The site on this STAS domain-containing protein from Acuticoccus posed a problem of mixed chemistry. Its helices displayed leucine, valine and phenylalanine beside charged arginine, lysine and aspartate, so a binder had to cover a greasy surface while accommodating charges of both signs.

The target sequence: MSDLTVELETLDDVVVFICNGRVDSNTAKTLQSTVIGRIQEGADHVVMDLANTNYISSAGLRVILMAGKQIKSAGGRFVLCGMQPSVRDVFEVTGFLRLFEICHSREEAVSAAQ

The starting minibinder, 63 residues long: MSEEERKKYIYDMALDALKEVVKEYEEEYGDDEFVKEFKELYEKAKKGNKEAVIEFLELFLNN

Predicted starting complex, target first:
Amino acid sequence: MSDLTVELETLDDVVVFICNGRVDSNTAKTLQSTVIGRIQEGADHVVMDLANTNYISSAGLRVILMAGKQIKSAGGRFVLCGMQPSVRDVFEVTGFLRLFEICHSREEAVSAAQ
Amino acid sequence: MSEEERKKYIYDMALDALKEVVKEYEEEYGDDEFVKEFKELYEKAKKGNKEAVIEFLELFLNN
Repeated sequence: MSDLTVELETLDDVVVFICNGRVDSNTAKTLQSTVIGRIQEGADHVVMDLANTNYISSAGLRVILMAGKQIKSAGGRFVLCGMQPSVRDVFEVTGFLRLFEICHSREEAVSAAQ
Repeated sequence: MSEEERKKYIYDMALDALKEVVKEYEEEYGDDEFVKEFKELYEKAKKGNKEAVIEFLELFLNN
């Protein structure tokens, strides 16, 4: 059984989503409701920290796309960070590396998102 | 699994994501010309056109 928890931290005007576990077809709804919900409530400077995420499905990729679109429409900043090799490979093959701002660490990402 | 098989699996994951975007746009907008553009890019992507995947994603993110 796969689990995902999404912790939220706010640092000044930057909302950080800390993703712990796998983003698969069963858990992508948790990611979507948490992340998209907070963006719809007004978060527009956002970091998604994937340091503790070792797998992402097509449903998870779709959530990241939705987040990117909504934040871009709001004129904000959306930064990803901490990608493990397995997740980074997915982003490389799918072309996501070219489309999103990506940092190595949460600290860099928060700075970039400010 | 070979590196080629893994890359194809990941590419198929991308295709699934694109397919779901098209499905949602069809539900919301019907057969609007806007939706047809996404459908055409998806069909090219299914045939292995990696540039069509990027073009699809850029179109989605900018609209």

All structures and outcomes here were computed, with no measured affinity behind them. Each round made one or more swaps in the binder, starting from the best design so far and being judged against it.

The first round tried p.Glu24Lys in helix 1, where the glutamate formed a salt bridge with the target's Arg62. Predicted affinity decreased. The lysine found no lasting partner, and its positive charge was probably unwelcome beside the arginine.

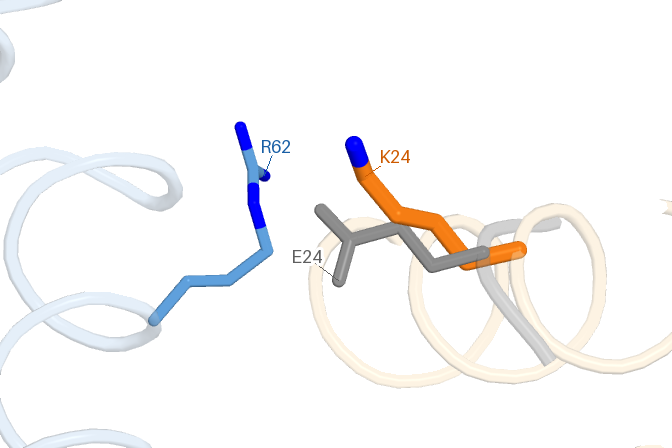
The p.Glu24Lys swap beside Arg62, with the old side chain in gray, the new one in orange and the target in blue. Dashes in these pictures mark polar contacts in a single prediction; the text counts only contacts that most of the models share.

Next, p.Ala17Ser replaced an alanine that only grazed the target's Ser58 and Arg62. The swap was predicted to diminish binding. Serine hydrogen-bonded to the backbone of Ser58, but the binder's Tyr9 lost its bond to target Tyr55, and its Leu61 came off target Leu65. The new bond may not have repaid those losses and the cost of stripping water from a hydroxyl.

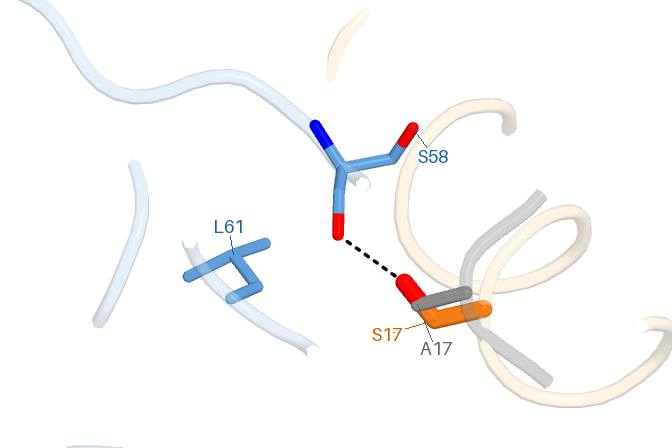
The p.Ala17Ser swap with target Ser58 and Leu61.

In helix 3, p.Phe60Asp removed a phenylalanine that lay against the target's Leu65 and Lys69 and hydrogen-bonded to that lysine through its backbone. This was expected to reduce affinity. Aspartate made a salt bridge with Lys69 but gave up the earlier contacts, suggesting that an ion pair was a poor substitute for a ring covering nonpolar surface.

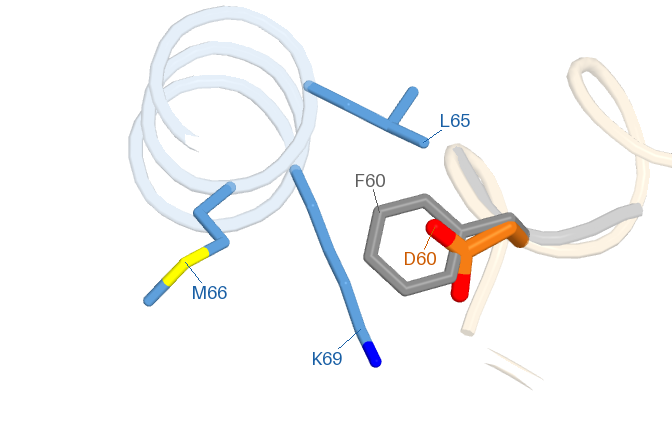
The p.Phe60Asp swap with target Leu65, Met66 and Lys69.

The neighboring swap, p.Leu61Tyr, changed a leucine nestled among the target's Leu65, Gly68, Lys69, Leu99 and Phe100. Predicted affinity fell. Tyrosine reached Lys72 on the target but left Leu65, and the binder's Glu58 slipped off Leu99. The longer, more polar side chain probably fitted this hollow less well.

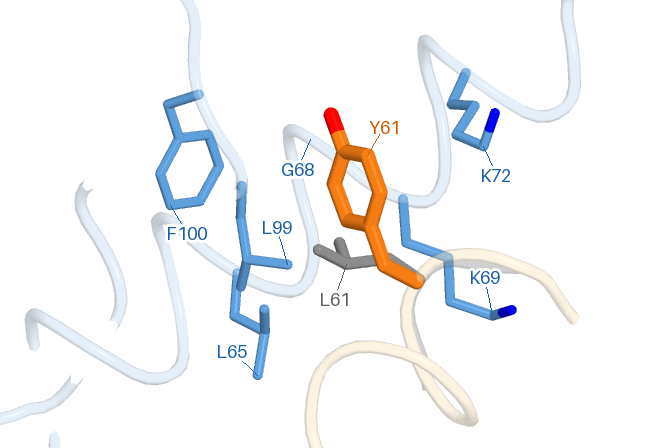
The p.Leu61Tyr swap among target Leu65, Gly68, Lys69, Lys72, Leu99 and Phe100.

With p.Phe60Leu, the ring resting on target Leu65 and Lys69 gave way to a branched hydrocarbon. It was predicted to diminish binding. Leucine still touched both residues, without the backbone hydrogen bond, but the binder's Leu61 lost its hold on target Leu65 and Leu99. Hydrophobicity alone was apparently insufficient at position 60.

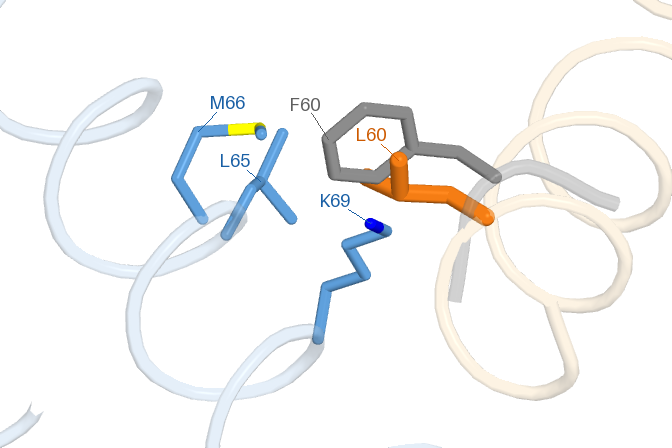
The p.Phe60Leu swap beside target Leu65, Met66 and Lys69.

Still on the starting design, p.Phe60Tyr added a hydroxyl to that same ring over target Leu65 and Lys69. Predicted affinity increased, and this became the best design so far. Tyrosine kept the packing, though not the backbone hydrogen bond. Elsewhere, binder Ala17 settled against target Arg62, while binder Leu61 left Leu65. Taken with aspartate and leucine, this suggested a preference for an aromatic ring, although the contacts did not explain the hydroxyl's advantage.

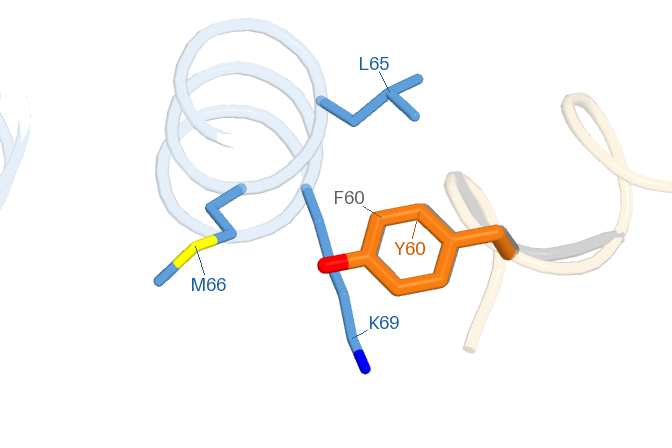
The p.Phe60Tyr swap beside target Leu65, Met66 and Lys69.

Then p.Leu57Ala shortened a side chain that touched the target's Leu65, Phe96 and Leu99. The swap was predicted to boost binding and was carried forward. Alanine touched only Phe96, but the binder's Lys7, Val21 and Val53 now met target Val93, Arg62 and Phe96, respectively. A small residue here may have let both binder helices seat more comfortably.

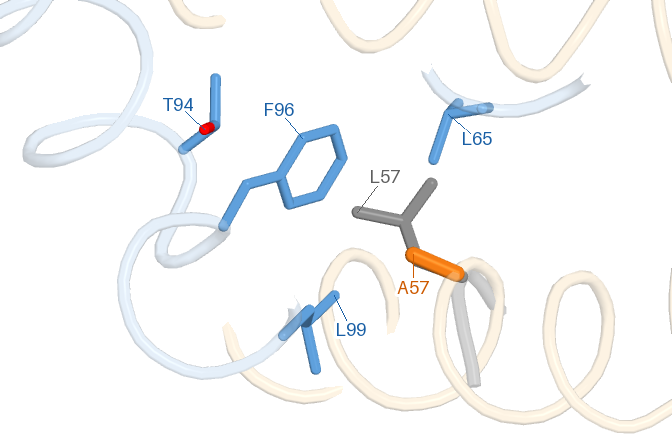
The p.Leu57Ala swap with target Leu65, Thr94, Phe96 and Leu99.

The following round made p.Lys50Arg, at a lysine with no persistent target contact. Predicted affinity was essentially unchanged, so lysine stayed. Arginine merely brushed the target's Val93, presumably too lightly to matter.

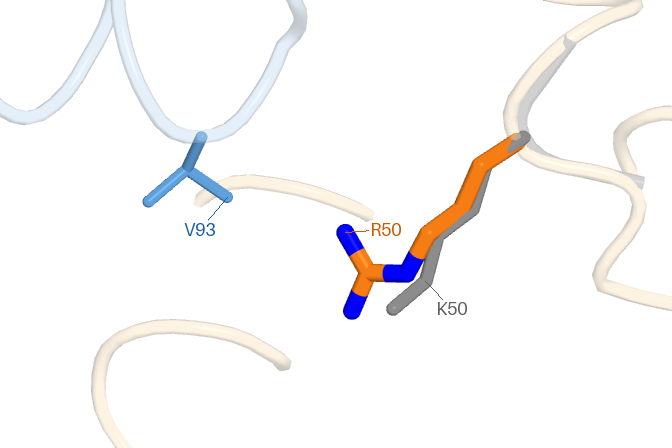
The p.Lys50Arg swap near target Val93.

Three swaps then came together: p.Glu3Arg, p.Lys7Glu and p.Tyr25Leu. In the binder, Glu3 had no stable partner, Lys7 leaned on target Val93, and Tyr25 skimmed target Lys69. The combination was expected to enhance affinity, and all three were kept. Arg3 formed a salt bridge with target Asp89, Glu7 still lay on Val93, and Leu25 had no regular contact. The binder's Arg6 also gained a hydrogen bond to the backbone of target Ser86, and its Met13 reached target Val90, although its Ala14 left target Thr94. The new charge pair was a plausible contributor, but no swap was tested alone.

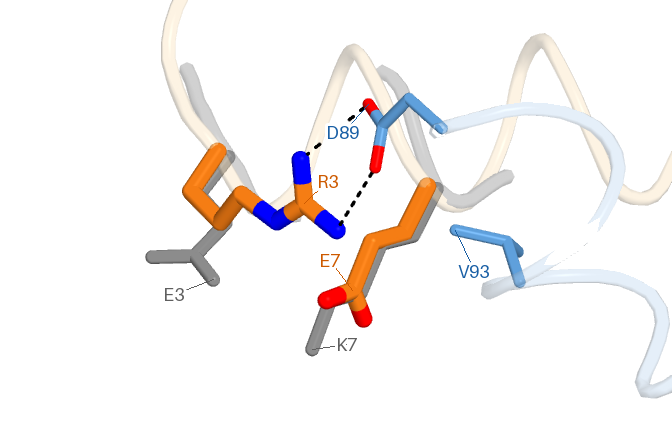
The p.Lys7Glu and p.Glu3Arg swaps with target Asp89 and Val93.

On that background, p.Ile54Glu put a charge where isoleucine had touched the target's Gly95 and Leu99. Predicted affinity held about level, and the swap was not retained. Glutamate kept Gly95 and formed a salt bridge with target Arg98, as did the binder's Glu58. These ion pairs may simply have offset the lost Leu99 packing.

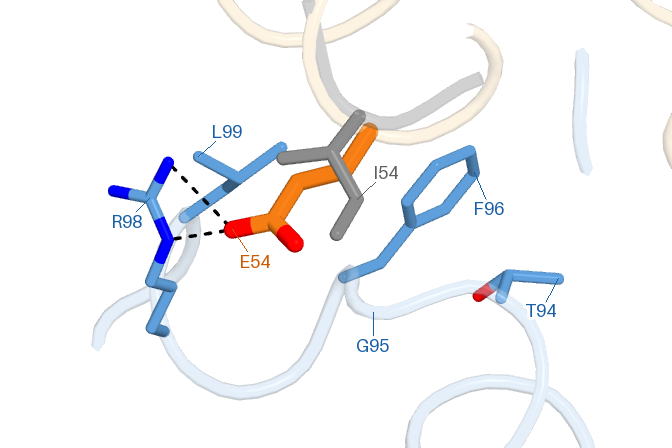
The p.Ile54Glu swap with target Thr94, Gly95, Phe96, Arg98 and Leu99.

The p.Lys50Arg swap came up again, with the lysine still unengaged. No appreciable change in binding was predicted, and it was set aside. This time arginine hydrogen-bonded to the backbone of target Val93, but a peripheral bond competing with water was probably worth little.

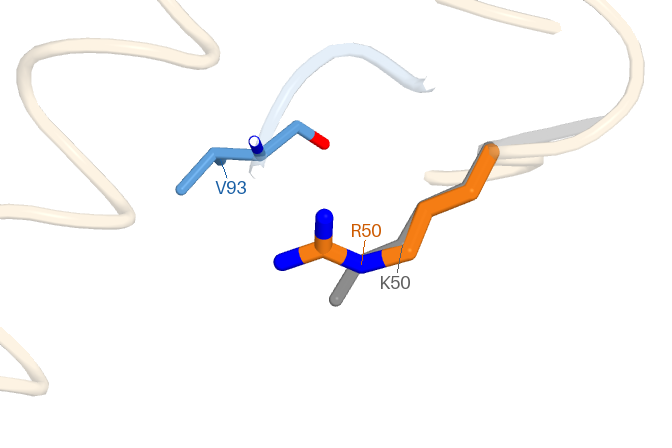
The p.Lys50Arg swap beside target Val93.

Next, p.Ala57Phe placed a ring where alanine touched only the target's Phe96. Predicted affinity decreased. Phenylalanine reached target Leu65, Phe96 and Leu99, but the binder's Val53 lost Phe96, and helix 1 traded contacts, with its Met13 leaving target Val90 and its Ala17 leaving target Ser58. Bulk here seemed to buy local packing at the expense of the wider fit.

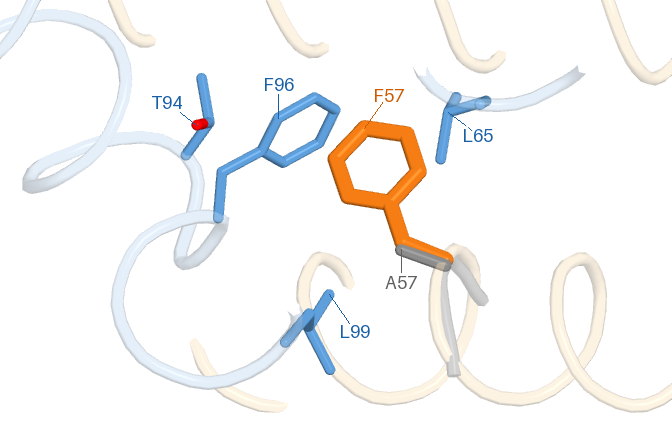
The p.Ala57Phe swap among target Leu65, Thr94, Phe96 and Leu99.

A charge reversal, p.Glu58Lys, altered a residue lying against the target's Leu99. It was expected to leave affinity much the same and was not adopted. Lysine made the same contact, which likely depended on the hydrocarbon stem common to both side chains.

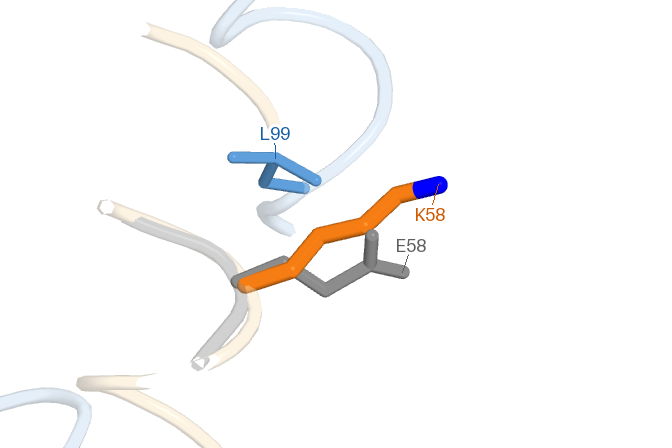
The p.Glu58Lys swap next to target Leu99.

With p.Glu24Asn, a neutral amide replaced the glutamate that both rested on and paired with target Arg62. Predicted affinity scarcely moved, and glutamate remained. Asparagine hardly reached the arginine, so the salt bridge looked dispensable. The earlier lysine penalty, though seen on a different background, more likely reflected repulsion.

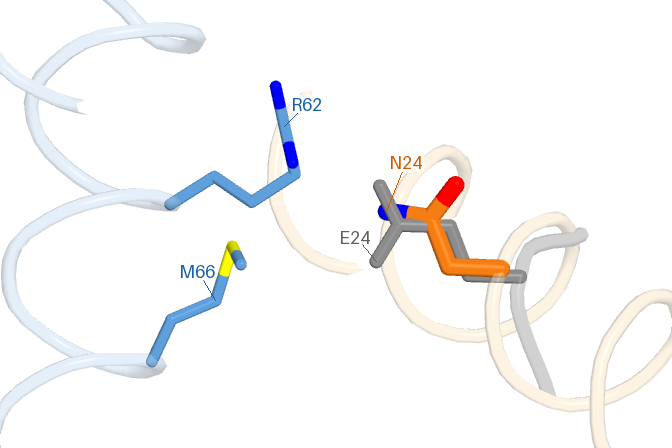
The p.Glu24Asn swap with target Arg62 and Met66.

The p.Ala57Leu swap restored the original leucine in place of the alanine on target Phe96. It was predicted to diminish binding. Leucine regained target Leu65 and Leu99, while the binder's Glu7, Met13 and Ala17 lost target Val93, Val90 and Ser58, respectively. Like phenylalanine, it appeared to disturb the seating of helix 1.

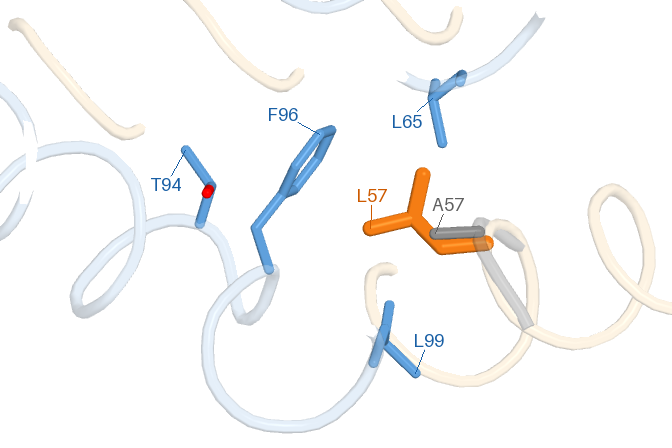
The p.Ala57Leu swap among target Leu65, Thr94, Phe96 and Leu99.

Another round combined p.Tyr11His, p.Ile54Glu and p.Leu59Val. Of the old residues, only Ile54 consistently touched the target, at Gly95 and Leu99. Predicted affinity was about the same, and none was kept. His11 and Val59 stayed unengaged, while Glu54 and the binder's Glu58 again paired with target Arg98. Binder Tyr60 and Leu61 lost target Met66 and Leu65, respectively, so gains and losses may have cancelled.

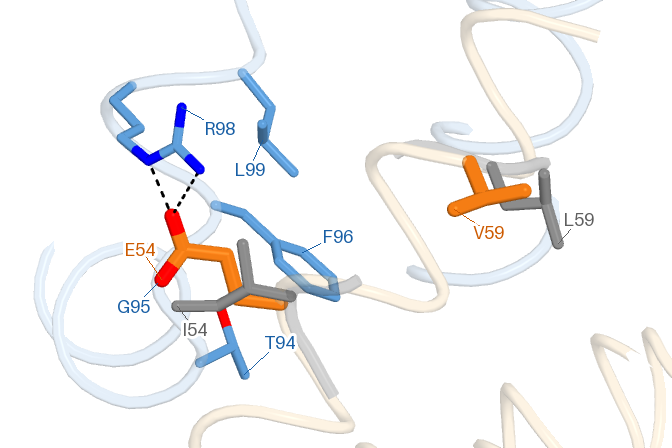
The p.Ile54Glu and p.Leu59Val swaps with target Thr94, Gly95, Phe96, Arg98 and Leu99.

The set p.Arg6Tyr, p.Met13Ala and p.Ile54Glu spanned both contact helices. Arg6 had bonded to the target's Ser86 backbone and Asp89, Met13 had covered its Ser57, Ser58 and Val90, and Ile54 had touched its Gly95 and Leu99. Together they were expected to reduce affinity. Tyr6 lay on Asp89 without a salt bridge, Ala13 reached only Ser58, and Glu54 kept its position's packing while pairing with target Arg98. Since p.Ile54Glu alone had been neutral, the cost probably came from one or both helix 1 swaps.

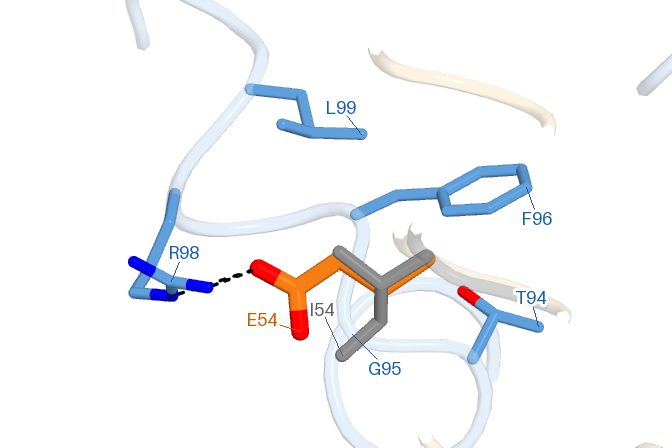
The p.Ile54Glu swap near target Thr94, Gly95, Phe96, Arg98 and Leu99.

Near the binder's C terminus, p.Asn62Tyr replaced an asparagine hydrogen-bonded to target Lys72. The predicted effect on binding was negligible, so asparagine stayed. Tyrosine lay along Lys72 and bonded to the backbone of target Leu99, apparently an even trade.

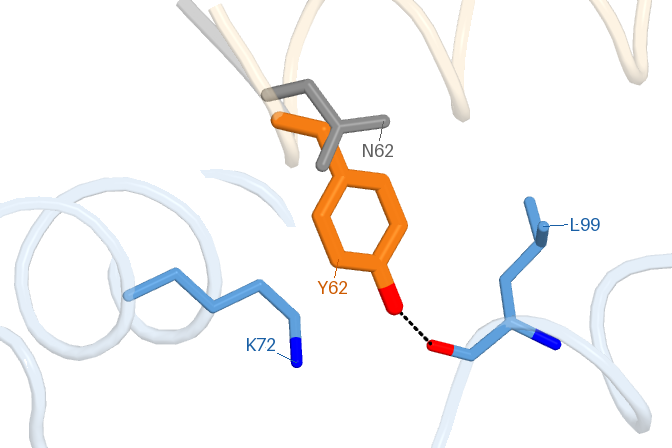
The p.Asn62Tyr swap with target Lys72 and Leu99.

In helix 1, p.Ile10Ser changed an isoleucine seated against the target's Asp89, Val90 and Val93. Predicted affinity decreased sharply. Serine still touched both valines, but binder Arg3 lost its salt bridge to Asp89 and binder Arg6 its bond to target Ser86. The isoleucine probably both buried the valine patch and steadied the neighboring polar contacts, which a small hydroxyl side chain could not do.

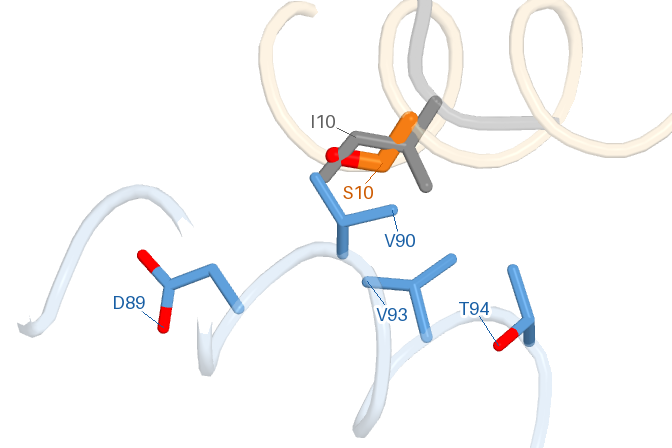
The p.Ile10Ser swap with target Asp89, Val90, Val93 and Thr94.

The best design overall came from the ninth round and carried p.Glu3Arg, p.Lys7Glu, p.Tyr25Leu, p.Leu57Ala and p.Phe60Tyr. Its predicted affinity was far higher than the starting design's, and its interface was modelled with confidence.

Its sequence: MSREEREKYIYDMALDALKEVVKELEEEYGDDEFVKEFKELYEKAKKGNKEAVIEFAELYLNN

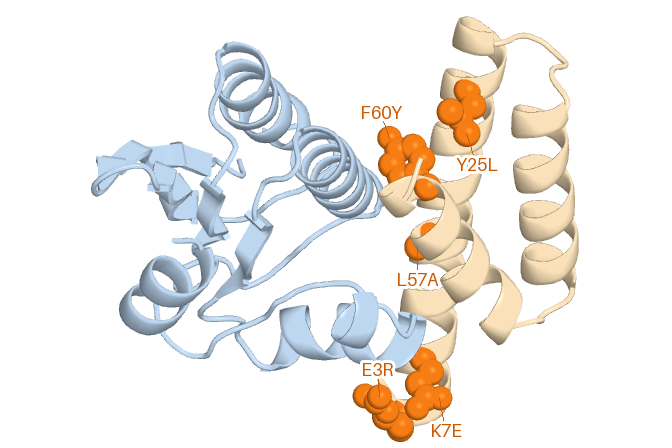
The final complex, with the target in pale blue, the binder in pale orange and side chains that differ from the start as orange spheres.

For this target, the predictions favored a well-seated pair of helices over added local contacts. On binder helix 1, they favored a substantial hydrophobic residue, Ile10, against target Val90 and Val93. Arg3 and Arg6 beside target Asp89, and Met13 over target Ser57, Ser58 and Val90, also looked useful, though they were tested only in combinations. On helix 3, they favored a small alanine at 57 against target Phe96, an aromatic ring at 60, preferably tyrosine, across target Leu65, Met66 and Lys69, and leucine over tyrosine at 61, beside target Leu99 and Phe100. Binder positions 50, 54, 58 and 62 tolerated the swaps tried, but new polar bonds there brought no predicted gain. The predictions argued against serine at binder positions 10 or 17, a positive charge at 24 facing target Arg62, bulk at 57, and loss of the ring at 60.